# Shaping a minibinder for 4-oxalocrotonate tautomerase

A lone histidine sits on a loop beside a largely helical surface of bacterial 4-oxalocrotonate tautomerase. This site is the target for our 64-residue, three-helix minibinder. All structures and binding effects here are computed, not measured.

Target sequence: MPHLQFDINRKASSEDKIFFNEKIKALFSEVMGTGKDHISVSIREHDTYNLFIGRVEDNKEGVALVNADIREGRELIQRRSLALGFMGIIYDIWGIPHQNIYVTFTEHKGEDFHLHERYLASWQDGEDPLSD

Starting binder: SLSPDEKRFFRLLGKLGQEKLTDEDYEEHMALIKKLYPNKKFADSYMAQVRQIFEGYKAAKAAQ

Modelled complex:
């Protein structure tokens, strides 16, 4: 049950953001080996001068910050691959160059995720049960 | 919706992240980056990062 948060200082059409959500869910499902039903995407669009990355001197180039709240137990190389995918899709939708995109991962124990039914007792199909 | 190239591209990112990318898959991945990202500066940066990940885990497995 990941919560994927995208902060971007550019605007896109509603149609483009719907496509963004579809692509992000497909990417996450492929890289992390999970179904799409519990992948949550938050898109927060900012005015040009409401979001900054310290080394980006011209904010008109665009900046993006990503925080991926994910369940622990996967490998670093999966997070590396996922970050590349995020950067590509952000570039496709908002045209933000690679060097202006920062990605941070926050790992949580599975028991810290809560749904209507309760907190998660296990991953969905495709989880590695030996990662506990 | 997702094109066939985009579906394959995400599949290759999945293989990269799962350490299942073959040398043949790697060459296909590089070709798809160039096709999907025609801006040379962006594509070159992307390819360099994929290469670093791929070579890194292959070197680690060889040294086991």

The histidine is target H98, and binder helix 3 runs past it and along target L84 and I77. Binder helix 1 faces target K23, L27 and E30. Each design mutates the parent sequence, meaning the best one so far.

## 1. H29→Q

What happens with H29→Q, in binder helix 2? Computed binding goes up, and this design becomes the parent sequence. Neither side chain steadily touches the target. Elsewhere, binder L13 loses contact with target L27, and binder Y37 loses its hydrogen bond to target D92, so the contacts do not explain the gain.

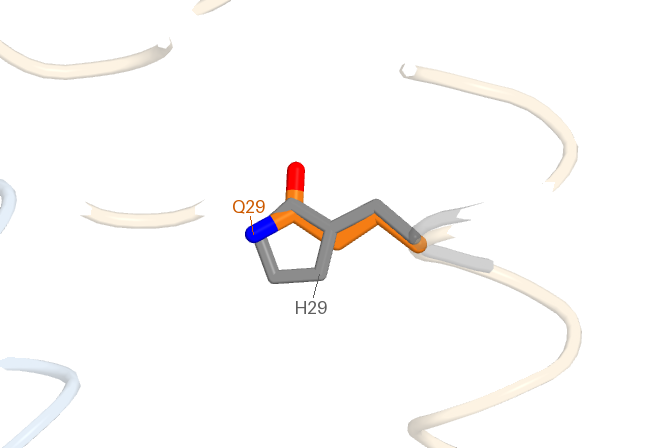
H29→Q is shown with the old side chain gray and the new one orange; target residues, blue in close-ups, are too distant to appear. The close-ups each come from a single predicted structure, whose polar contacts are dashed; a bond that most other predictions lack is treated as absent in the text.

## 2. F10→D and L13→R

Can helix 1 take two charges, F10→D and L13→R? Predicted binding is greatly reduced, so the parent stays. Binder F10 lies against target K23, A26, L27, E30 and I89 in the parent, while binder L13 makes a backbone hydrogen bond with target S81. The mutant cannot be placed reliably. Burying charge is a plausible cost, though neither mutation is isolated.

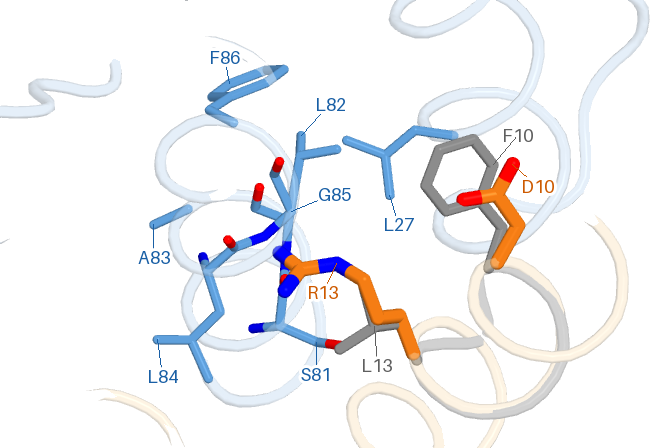
F10→D and L13→R are overlaid on the parent's pose, near target L27, S81 and G85.

## 3. E6→G and F42→W

How about E6→G in helix 1 with F42→W in helix 3? The pair brings a large predicted loss and is dropped. Tryptophan keeps the phenylalanine's contacts with target G88, Y91 and H98, but glycine gives up the salt bridge to target K23. That loss, a floppier helix or the bulkier ring could be responsible.

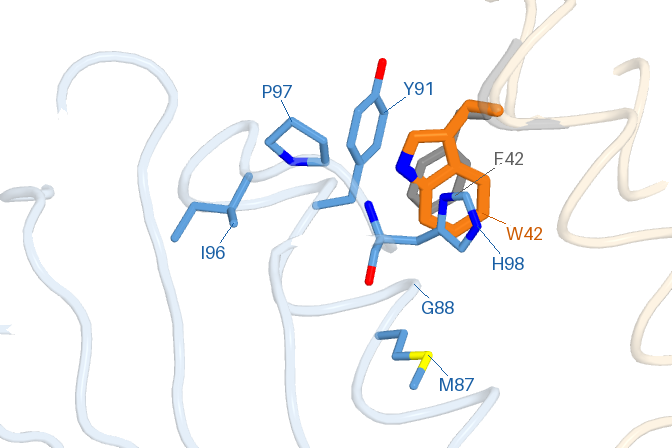
F42→W appears beside target G88, Y91 and H98.

## 4. F10→E and N39→K

What follows from F10→E plus the loop mutation N39→K? Computed binding falls steeply, and neither is kept. No dependable bound arrangement emerges. Binder N39 only grazes target Y91 in the parent, so suspicion falls on replacing the F10 ring with an acid near nonpolar L27 and acidic E30 of the target.

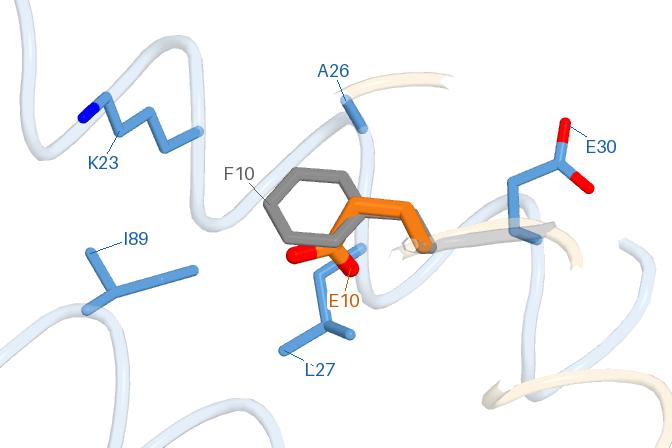
F10→E is overlaid on the parent's pose, among target A26, L27, E30 and I89.

## 5. Y37→I and F42→K

What if two aromatics change together, Y37→I and F42→K? This is expected to hurt badly, and the parent stands. Both original rings rest against target G88 and Y91, whereas the mutant's position is uncertain. Glycine has no side chain, so G88 may leave a shallow surface that suits flat rings.

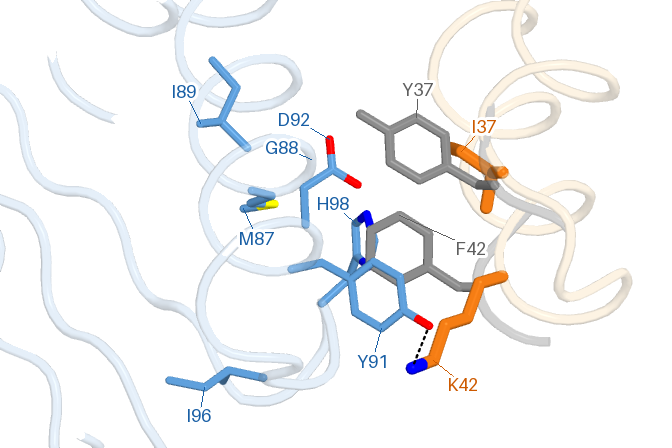
Y37→I and F42→K are shown with target G88, Y91, D92 and H98.

## 6. K7→Q

Does K7→Q, removing a charge from helix 1, matter? Predicted binding is essentially unchanged, and the parent keeps its lysine. Neither residue holds a steady contact with the target, which fits the result.

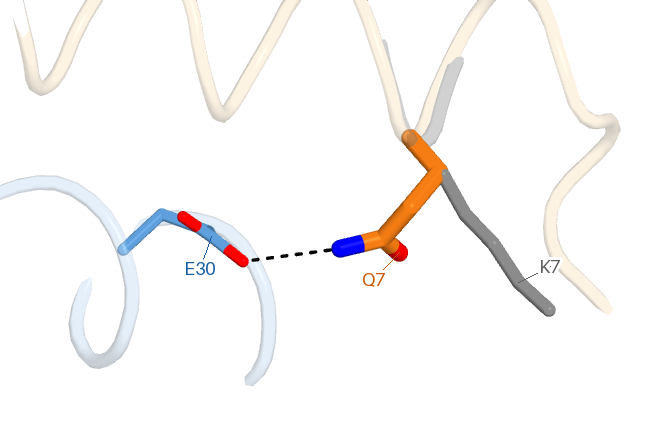
K7→Q is drawn with target E30.

## 7. Y37→M

How does Y37→M fare in the loop before helix 3? The predicted loss is large, so tyrosine stays. In the parent it leans on target G88, Y91 and D92 and hydrogen-bonds to the G88 backbone. With methionine, no convincing complex forms in the model. Like the earlier isoleucine, it lacks both ring and hydroxyl, suggesting that hydrophobicity alone is insufficient here.

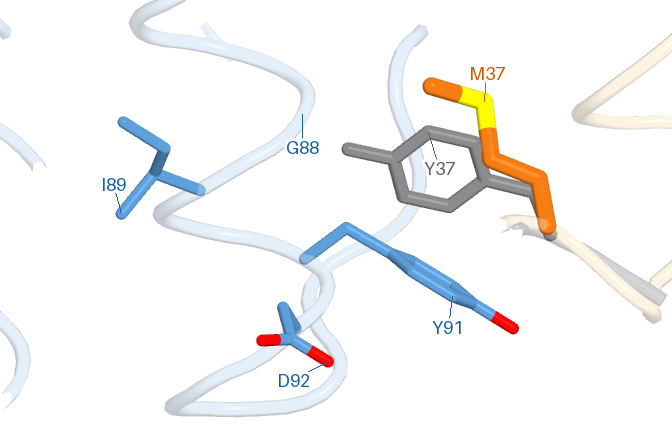
Y37→M sits near target G88, I89, Y91 and D92.

## 8. Y46→L and Q49→W

What do Y46→L and Q49→W do in helix 3? They send computed binding far down and are discarded. Binder Y46 contacts target L84 and H98 and hydrogen-bonds to the L84 backbone; leucine merely brushes L84. Tryptophan still meets L84 but loses the hydrogen bond that the parent's Q49 makes to H98. Either mutation could account for the drop.

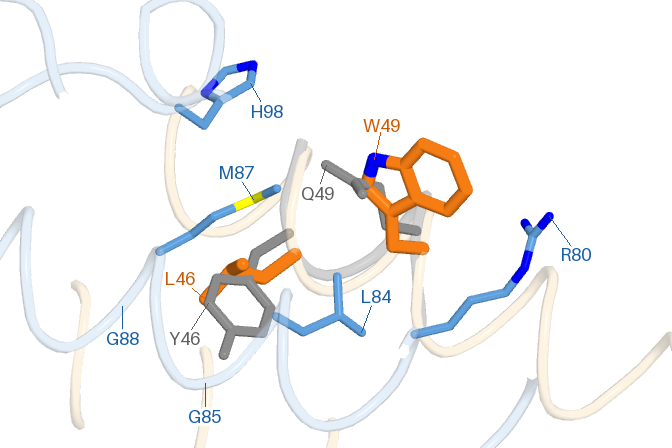
Y46→L and Q49→W are seen with target R80, L84 and H98.

## 9. L2→I and R11→K

Do the conservative mutations L2→I and R11→K register? Yes, predicted binding is improved, and both enter the parent sequence. Near the binder's N-terminus, isoleucine keeps the contact with target K23 and adds E22. In helix 1, lysine only skims target E30, as arginine does in the parent. The added packing may explain the gain, but neither mutation is tested alone.

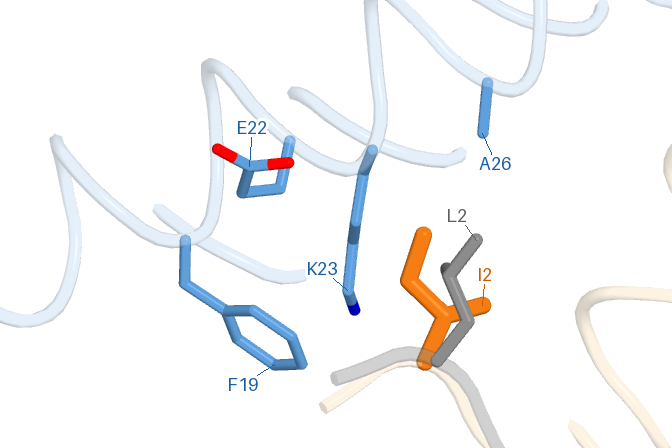
L2→I is shown beside target F19, E22, K23 and A26.

## 10. L13→I

And L13→I, exchanging isomers in helix 1? Computed binding drops sharply, so leucine remains. Where leucine makes a backbone hydrogen bond with target S81, isoleucine nestles against target L27, V31 and S81. Binder G17 gains a backbone hydrogen bond to S81, and binder F42 reaches target G88. However, binder Y46 and Q49 lose their hydrogen bonds to target L84 and H98, respectively. Branching close to the backbone may shift how the binder sits.

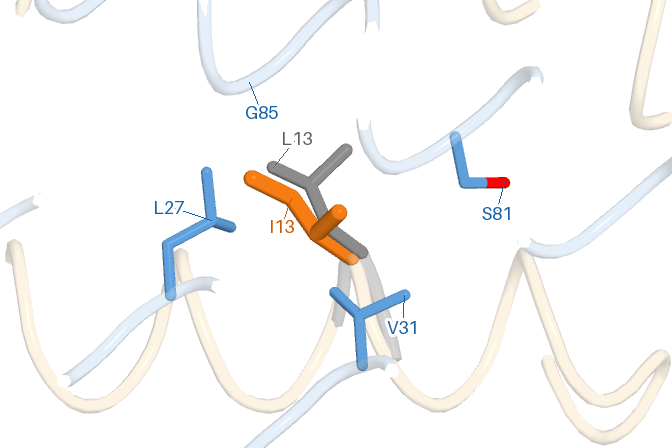
L13→I appears among target L27, V31, S81 and G85.

## 11. F42→N and Y46→F

How does helix 3 respond to F42→N with Y46→F? Predicted binding is much reduced, and the pair is set aside. Asparagine retains target H98 but loses Y91. Phenylalanine still touches target L84 and H98 but has no hydroxyl for the L84 backbone. Binder S45 and Q49 also lose their hydrogen bonds to H98, so weaker packing and lost polar contacts may both contribute.

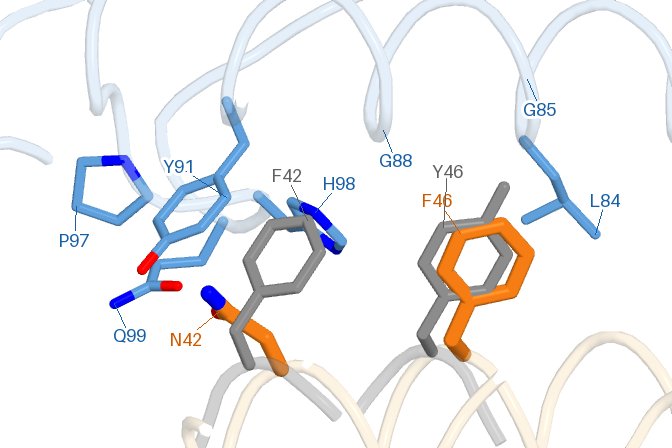
F42→N and Y46→F are drawn with target L84, Y91 and H98.

## 12. G14→A

What does one methyl group, G14→A, do in helix 1? It yields a predicted gain and is carried forward. Glycine hardly reaches target E30, V31 and S81, whereas alanine settles against E30 and V31. Binder K11 now forms a salt bridge with E30, and binder Y46 gains a backbone hydrogen bond with target H98, although binder F10 loses target K23. Alanine probably fills a small gap and steadies the helix.

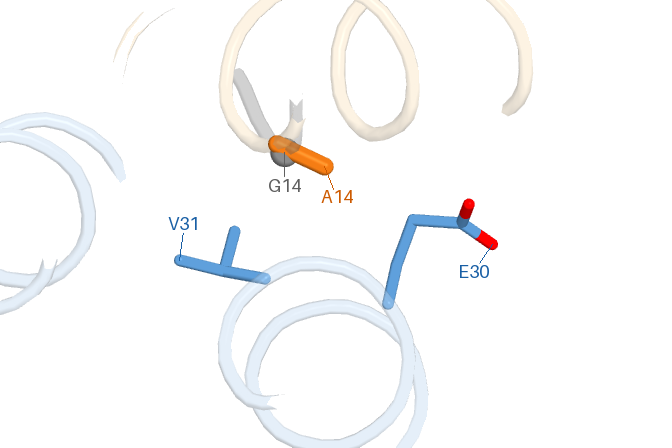
G14→A faces target E30 and V31.

## 13. F10→R

Would F10→R suit the neighborhood of target E30? It is expected to hurt, and phenylalanine stays. Arginine keeps target A26, L27 and E30 and adds a salt bridge to E30, but loses I89; binder K11 also stops packing against E30. Together with the acidic replacements, this suggests that the patch prefers a nonpolar ring to either charge.

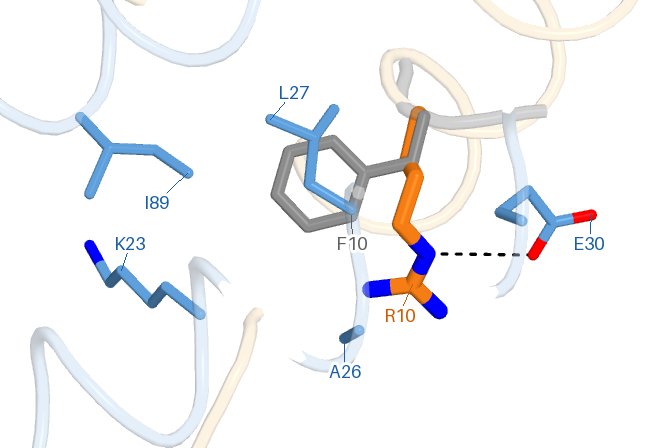
F10→R is shown among target A26, L27, E30 and I89.

## 14. A14→K

What about a positive charge one turn along, A14→K? Computed binding goes down, so alanine is retained. Lysine preserves the contacts with target E30 and V31 and adds a salt bridge to E30, leaving the loss unexplained by contacts alone. Confining a long, charged side chain may cost more than the bridge returns.

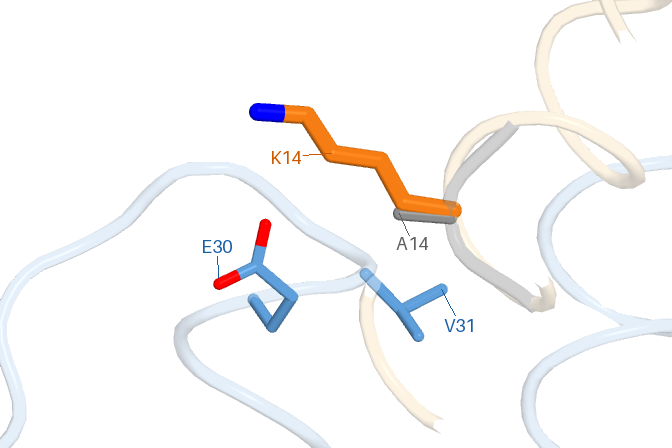
A14→K lies beside target E30 and V31.

## 15. L16→N and G17→Q

Is there room in helix 1 for L16→N and G17→Q? Predicted binding suffers heavily, and the parent is kept. Both original residues lightly touch target I77 and S81, with glycine also near Q78. The mutant has no trustworthy placement. Glutamine might crowd the target, or asparagine might destabilize the binder.

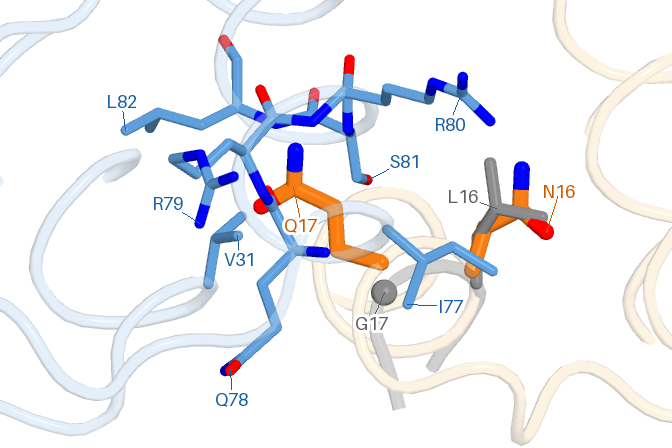
L16→N and G17→Q are overlaid on the parent's pose, near target I77, Q78 and S81.

## 16. S1→R

What comes of S1→R at the binder's N-terminus? Computed binding stays about level, and the mutation is not adopted. Serine brushes target F19 and E22, arginine only F19, and binder E6 gains packing against target K23. No salt bridge to E22 appears, perhaps because the chain end is mobile.

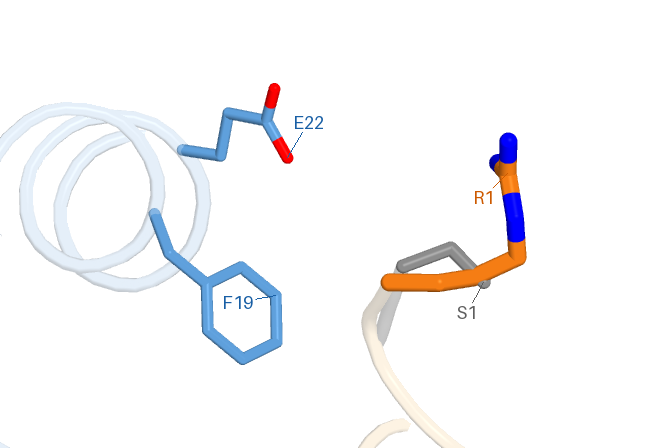
S1→R is drawn with target F19 and E22.

## What the target wants

Design 12 is the best overall. It carries L2→I, R11→K, G14→A and H29→Q, and its predicted binding is far better than the starting binder's, with a confidently modelled interface.

Final binder: SISPDEKRFFKLLAKLGQEKLTDEDYEEQMALIKKLYPNKKFADSYMAQVRQIFEGYKAAKAAQ

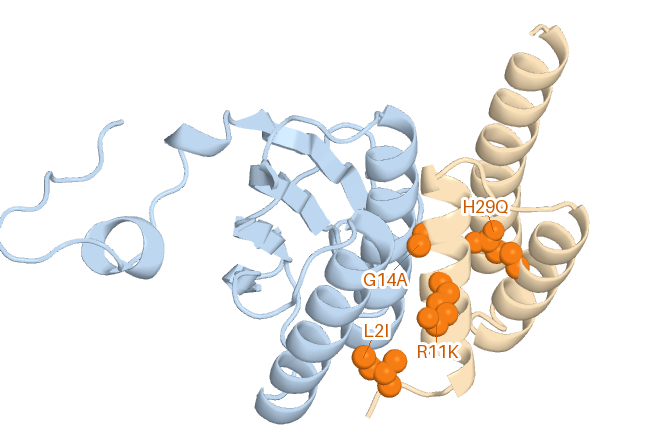
The final complex shows the target in pale blue and the binder in pale orange, with mutated side chains as orange spheres.

Along binder helix 1, the predictions favor phenylalanine at 10 against target A26, L27 and I89, leucine at 13, and a small alanine at 14 against target E30 and V31. Binder E6 and K11 form salt bridges to target K23 and E30, and binder I2 adds packing nearby, though their separate contributions are untested.

Across the site, the predictions favor binder Y37 and F42 over target G88 and Y91, and binder Y46 with its hydroxyl on the target L84 backbone. Binder S45 and Q49 provide polar side chains beside target H98. Of these positions, only 37 is probed alone.

The computed results argue against charging position 10, removing these aromatics, placing isoleucine at 13 or lysine at 14, and putting amides at 16 and 17 together. An extra salt bridge or contact does not by itself promise a predicted gain.